# Fitting a minibinder to an HMA domain

The surface covered by this binder ran along one helix of the target, across a neighbouring strand and onto a short helical turn. It offered an exposed leucine in the middle, acidic side chains on one flank and an arginine on the other. The target was an HMA domain-containing protein from the Microgenomates group.

Target sequence: MITKQIFKIEGMHCTSCSLLIEGDLEDLNGVLNAQANYVRSECLVEFDDEQLNTEVIIGTVAQIGYKLQPLT

Starting minibinder, 93 residues: SEREREEREARLNLDAFAGWLREELRKVREEGEPLSRKMLRDILRFSRKQLAQLRAARMSADVMRRAREASMLIVELFRAQGEDTREAEALLQ

Predicted complex (target, then binder):
Amino acid sequence: MITKQIFKIEGMHCTSCSLLIEGDLEDLNGVLNAQANYVRSECLVEFDDEQLNTEVIIGTVAQIGYKLQPLT
Amino acid sequence: SEREREEREARLNLDAFAGWLREELRKVREEGEPLSRKMLRDILRFSRKQLAQLRAARMSADVMRRAREASMLIVELFRAQGEDTREAEALLQ
């Protein structure tokens, strides 16, 4: 099933951060779209919850130094 | 209003993006510090999505002018690095 989840991004200070986050998330199998908003410090991720879950998404972004927190 | 907020956010995001692109272009031209090919690909992917969203939202002429400026900077960045500019030039279409 396709799930849309908004995450808050902690520590975002630059445009390149949002580009890295989007790029790395969109490279994951099962992510259909990732959209980081620099001004809002948020990322919207559309993904197939049968291929991956939010823990993988959070872990991927953590590897490049940013913390995602789900917004409901 | 919500529309005024959306327009303001779009302008701020585009101005931040353009500012970053100008600094990276300066680094390439003056310091010989090119971006990786992965980062160039990520820039194109990001810009395509951003442009599609701005058009779908029917953003103001002011917002679209800023988007065009950012797209022109992307073309210059690819050109300054000796990369094929055709995909970046497509952003201007």
């Amino acid at each position: 099933m396709i799930t849309k989840q908004i995450f808050k991004i902690e520590g975002m200070h630059c445009t390149s951060c949002s580009l890295l986050i989007e790029g790395d998330l969109e490279d994951l199998n099962g992510v259909l779209n990732a959209q980081a908003n620099y001004v809002r410090s948020e990322c919207l991720v559309e993904f197939d919850d049968e291929q991956l879950n939010t823990e993988v998404i959070i872990g991927t972004v953590a590897q490049i130094g940013y913390k995602l927190q789900p917004l409901t | 209003s919500e529309r005024e907020r959306e327009e303001r956010e779009a302008r701020l995001n585009l101005d931040a993006f353009a500012g970053w692109l100008r600094e990276e272009l300066r680094k390439v031209r003056e310091e010989g510090e090119p971006l990786s090919r992965k980062m160039l690909r990520d820039i194109l992917r990001f810009s395509r999505k951003q442009l599609a969203q701005l058009r779908a939202a029917r953003m103001s002429a002011d917002v679209m002018r800023r988007a065009r400026e950012a797209s022109m900077l992307i073309v210059e960045l690819f050109r300054a690095q000796g990369e094929d500019t055709r995909e970046a030039e497509a952003l201007l279409q």

All structures and binding outcomes here were computed predictions, not measurements. Each variant was compared with the parent sequence, the best design up to that point, and only a predicted improvement was carried forward.

## The acidic patch and the arginine flank

The first variant paired F46Y with K49H on the binder's second helix. Phe46 had rested against target Leu19 and Glu22, while Lys49 had formed salt bridges with Glu22 and Glu26 and hydrogen bonds to Asn33 and the Ala34 backbone. The binder with both substitutions was predicted to underperform the parent sequence. Tyr46 kept the packing, but His49 made only hydrogen bonds to the glutamates. The lost charge was a plausible cause, although neither substitution was tested alone.

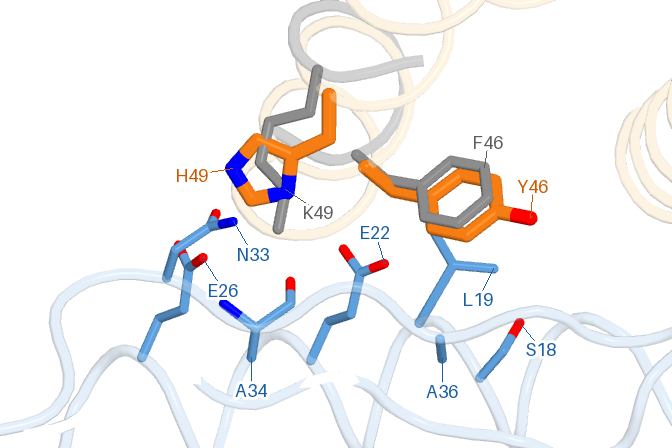
F46Y and K49H, with old side chains in gray, new ones in orange, and target residues including Leu19, Glu22 and Glu26 in blue. The close-ups each come from a single predicted structure, whose polar contacts are dashed; the text follows the consensus of the predictions, so the two can differ.

On the first helix, binder Glu9 lay against target Arg40 in a salt bridge. With E9Q, the binder's modelled hold on the target loosened sharply. No reliable bound arrangement emerged. Glutamine is nearly the same shape as glutamate, which pointed to the charge as the important feature.

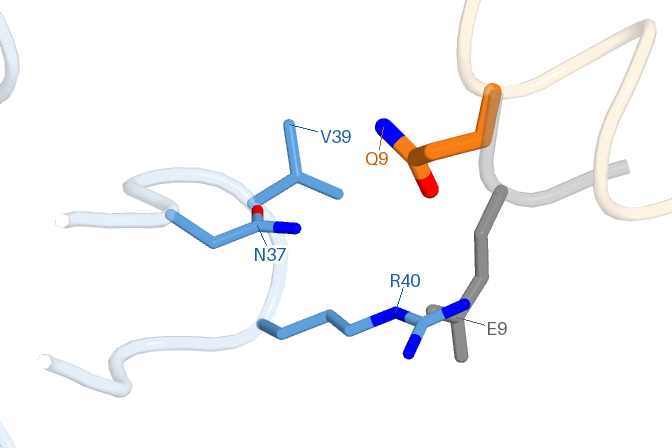
E9Q beside target Asn37, Val39 and Arg40.

E9Y put an aromatic ring in place of that same partner of Arg40, and predicted binding dropped. Tyr9 leaned on target Val39 and Arg40, while binder Asn13 lost its hydrogen bond to the Tyr38 backbone. Packing seemed to replace only part of what the salt bridge had supplied.

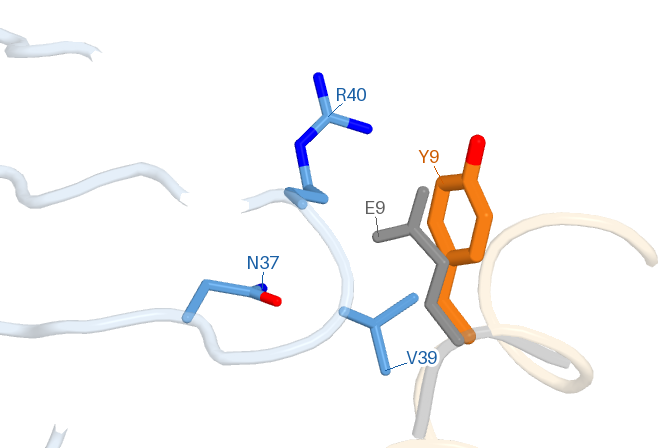
E9Y with target Asn37, Val39 and Arg40.

## The third helix and the two flanks

Binder Ala61, in the third helix, had no lasting contact with the target. Once A61P was introduced, the design was computed to be neither a tighter nor a weaker binder. Pro61 also stayed out of the interface, so any local strain apparently did not reach it.

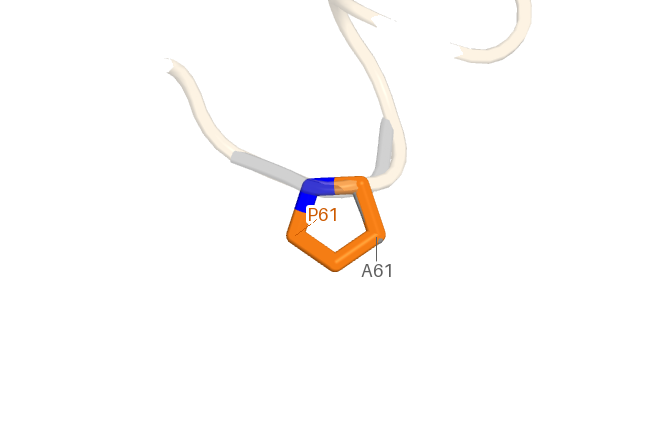
A61P, with no target residue near enough to draw.

E9M and K49Y together replaced the binder's partner for target Arg40 and its lysine between Glu22 and Glu26. This variant fell far short of the parent sequence in the prediction, and could not be placed on the target with confidence. Removing salt bridges on both flanks probably explained it, though the share of each was unknown.

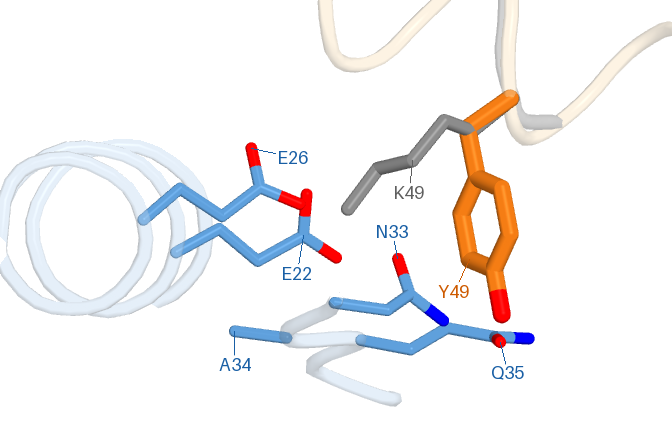
K49Y overlaid on the parent's pose, near target Glu22, Glu26 and Asn33.

## The helical turn and the central leucine

Binder Asn13 hydrogen-bonded to target Asn37 and the backbone of Tyr38 and Val39, and also nestled against Val39. With N13W, the predicted hold loosened. Trp13 lay against Tyr38 and Val39 without those bonds, binder Trp20 lost contact with target Thr15, and binder Arg5 came near the like-charged Arg40. A bulky ring appeared to be a poor exchange for polar bonds to exposed backbone.

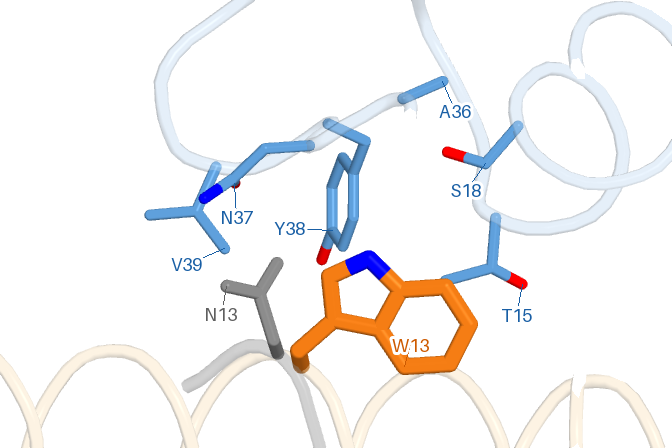
N13W among target Asn37, Tyr38 and Val39.

The next variant changed that asparagine again, as N13E, together with A16S. Binder Ala16 had touched target Tyr38 and bonded through its backbone to Thr15. Computed binding held about steady. Glu13 only brushed the turn, and Ser16 stayed against Tyr38. On the second helix, Ile43 gained packing with target Leu19 while Lys49 lost its bond to Asn33, so gains and losses may have cancelled.

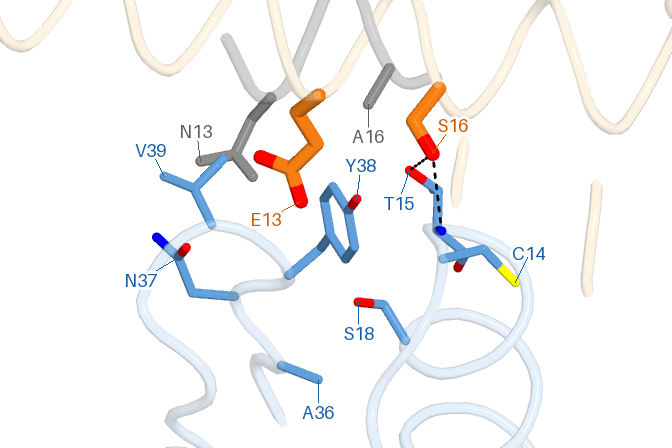
N13E and A16S near target Thr15, Asn37, Tyr38 and Val39.

In the parent sequence, still the starting design, Ile43 only grazed target Leu19. Once I43L was introduced, expected affinity was essentially the same. Leu43 settled against Leu19, but binder Ala16 lost its backbone bond to Thr15, perhaps an even trade.

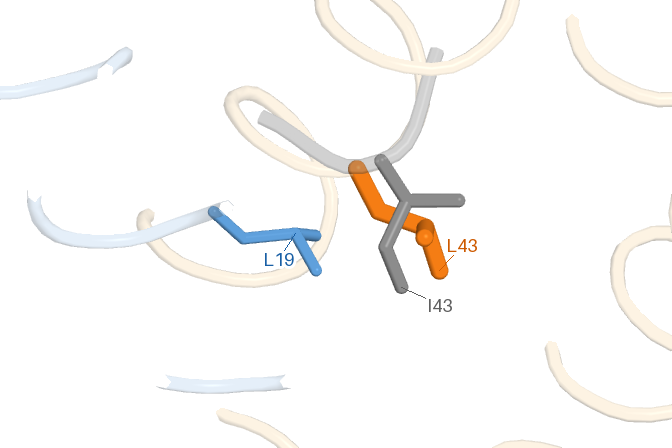
I43L next to target Leu19.

## Along the target helix

F46N and K49I removed the binder's ring over target Leu19 and its charge beside Glu22 and Glu26. The binder with this pair was predicted to underperform the parent sequence by a wide margin. Its position on the target was uncertain, plausibly because a small polar group now faced the leucine and a greasy one faced the acids.

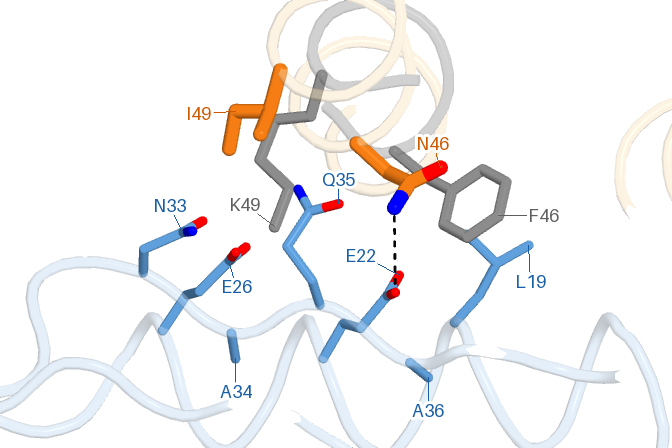
F46N and K49I with target Leu19, Glu22 and Glu26.

F46A and K49S cut those same two contact residues down to short side chains. With them, the modelled hold loosened greatly. No dependable complex formed, and both replacements were probably too short to reach the old partners.

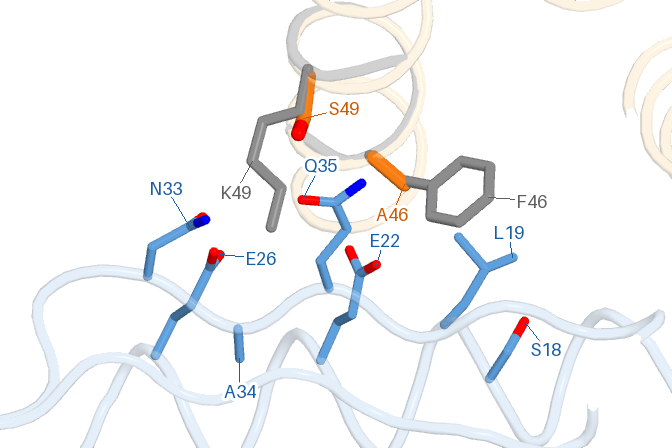
F46A and K49S overlaid on the parent's pose, near target Leu19, Glu22 and Glu26.

D42N neutralized a binder aspartate that had only skimmed target Leu19 and Gly23. Predicted binding stayed about level. Asn42 made the same glancing contacts, suggesting that a short side chain contributed little here, charged or not.

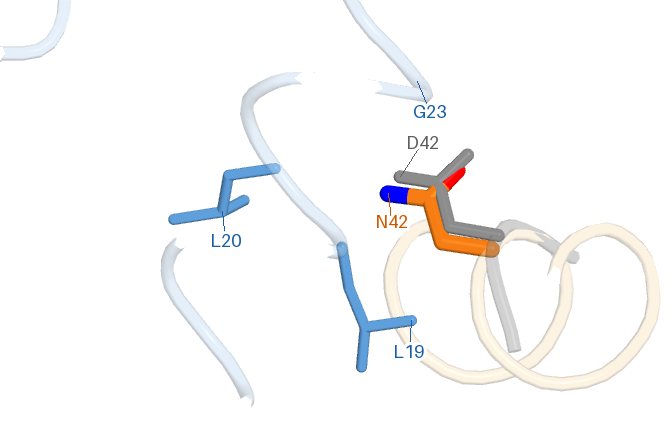
D42N beside target Leu19, Leu20 and Gly23.

K49E reversed the binder's charge opposite target Glu22 and Glu26. Once it was introduced, the design became a far weaker binder by computation. There was no trustworthy pose to inspect, but repulsion among neighbouring carboxylates was the natural reading.

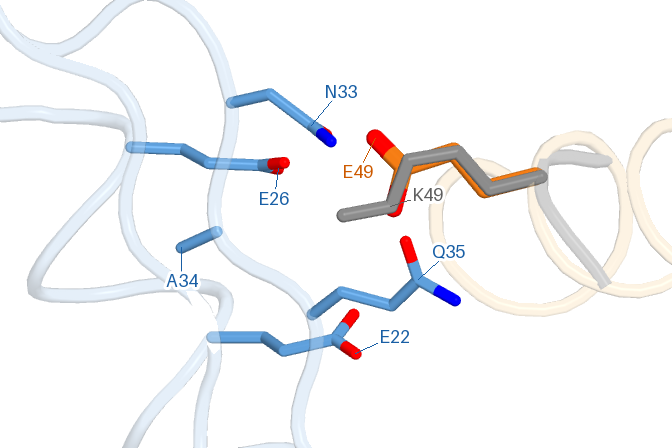
K49E overlaid on the parent's pose, near target Glu22, Glu26 and Asn33.

F46R came together with Q53L, replacing the ring on target Leu19 and Glu22 and a glutamine hydrogen-bonded to target Gln35. This binder was predicted to outbind the parent sequence by a large margin, and both substitutions were carried forward. Arg46 still lay along Leu19, and added a salt bridge to Glu22 and a hydrogen bond to Ser18. Binder Asp42 and Ile43 closed onto Leu19, Lys49 gave up its bridge to Glu22, and Leu53 hardly reached Gln35. Arginine's hydrocarbon stem and charged tip seemed well suited to a leucine beside an acid, though its effect could not be separated from that of Q53L.

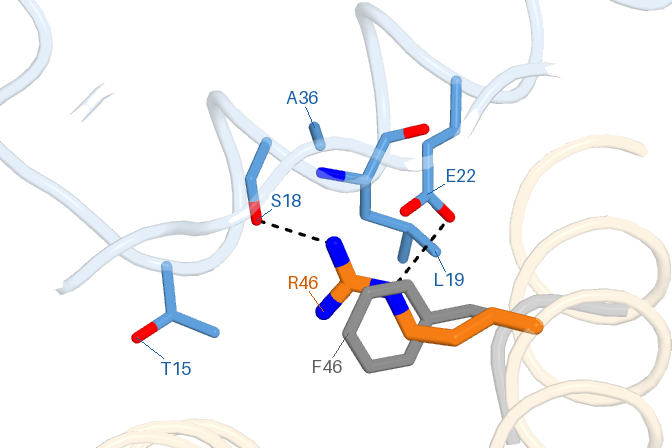
F46R among target Ser18, Leu19 and Glu22.

## Around the rim and across the centre

In the new parent sequence, Lys49 still bridged to target Glu26 and bonded to Asn33 and the Ala34 backbone. With K49M, the computed hold loosened. Met49 only grazed Asn33, although binder Lys38 gained a salt bridge to Asp27. Methionine has similar reach, so the missing ammonium group was the likely cost.

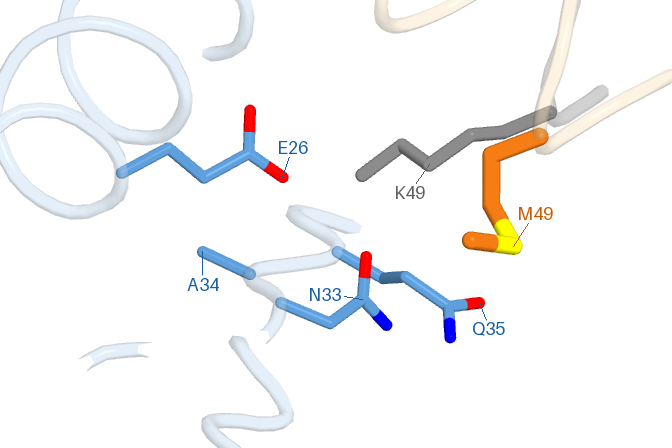
K49M near target Glu26, Asn33 and Ala34.

E9L exchanged the binder's acid at target Arg40 for a hydrophobic side chain, and modelled binding dropped. Leu9 rested on Val39 and Arg40, as tyrosine had. Again, nonpolar contact apparently could not make up for the charge pair.

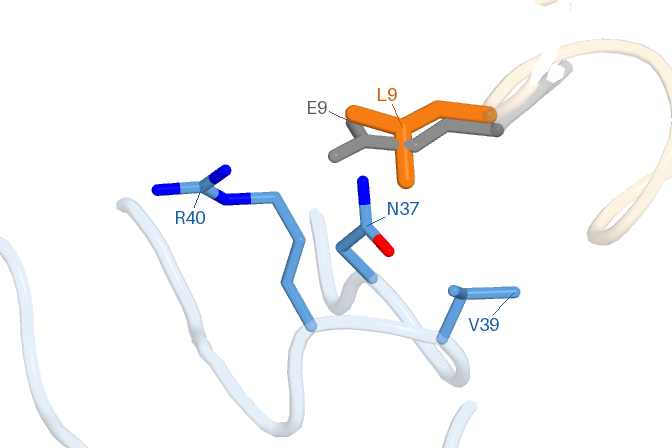
E9L beside target Asn37, Val39 and Arg40.

D42Y enlarged binder Asp42, which by now sat against target Leu19. Once it was introduced, the design became a tighter binder in the prediction, and took over as the parent sequence. Tyr42 spread across Leu19, Leu20 and Gly23 and hydrogen-bonded to Asp24 and Asp27, while binder Arg46 gained a bond to the Ser18 backbone. The glycine probably left room for the ring, letting its hydroxyl reach acids that an aspartate would tend to repel.

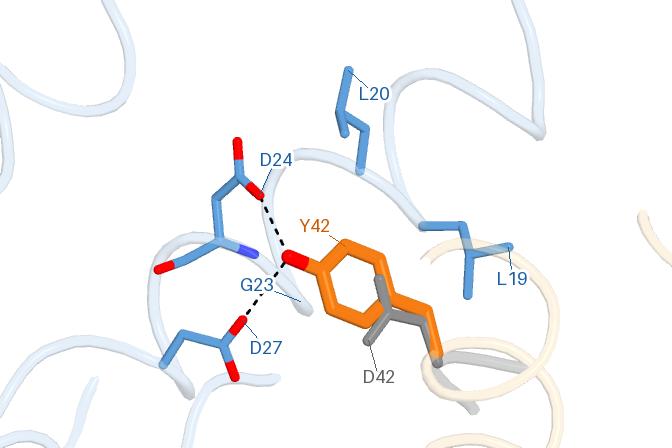
D42Y with target Leu19, Leu20, Gly23, Asp24 and Asp27.

N13E was then combined with R46A, altering the asparagine bonded to the target's turn and the arginine on Ser18, Leu19 and Glu22. This binder was expected to underperform the parent sequence. Glu13 kept the backbone bonds to Tyr38 and Val39, but Ala46 scarcely met the target. Binder Tyr42 and Ile43 lost their packing with Leu19, as did Arg45 with Glu26. Since N13E had been tolerated alongside A16S, R46A was the likelier cause, though it was not isolated.

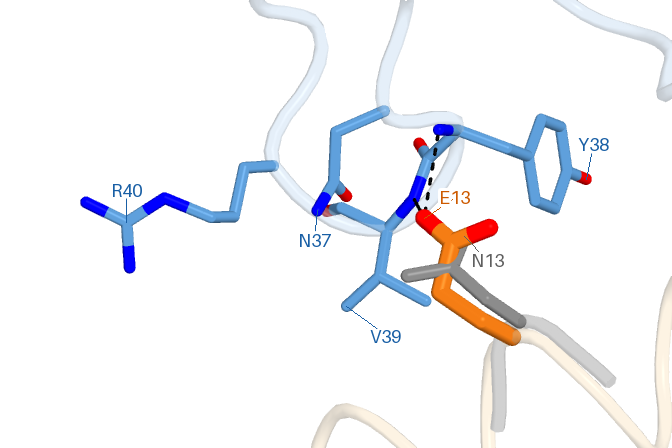
N13E near target Asn37, Tyr38, Val39 and Arg40.

## The whole interface

The best design carried D42Y, F46R and Q53L, and was predicted to bind far better than the start, with a confidently modelled interface.

Final sequence: SEREREEREARLNLDAFAGWLREELRKVREEGEPLSRKMLRYILRRSRKQLALLRAARMSADVMRRAREASMLIVELFRAQGEDTREAEALLQ

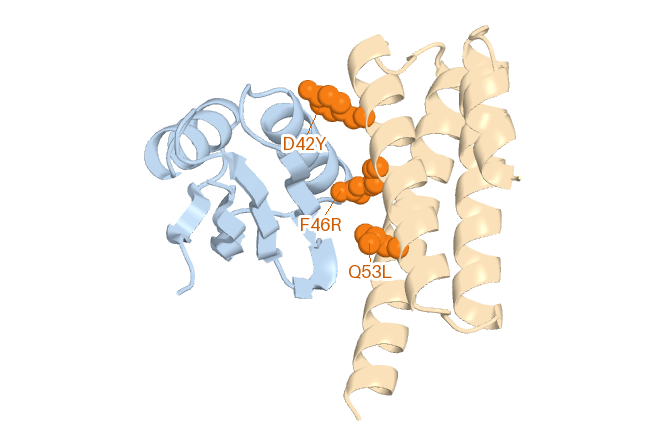
The final complex, with the target in pale blue, the binder in pale orange, and D42Y, F46R and Q53L as orange spheres.

So what did this target want? The predictions favored surrounding its Leu19 with binder Trp20, Met39 and Ile43, plus side chains that could both pack and make polar bonds: tyrosine at 42 and arginine at 46, the latter introduced with leucine at 53. Around that centre they favored an acid at binder position 9 for target Arg40, lysine at 49 for the acidic patch and strand, and a polar side chain at 13 for the turn. They disfavored neutralizing 9 or 49, reversing the charge at 49, placing a bulky ring at 13, and every combination that shortened the side chain at 46.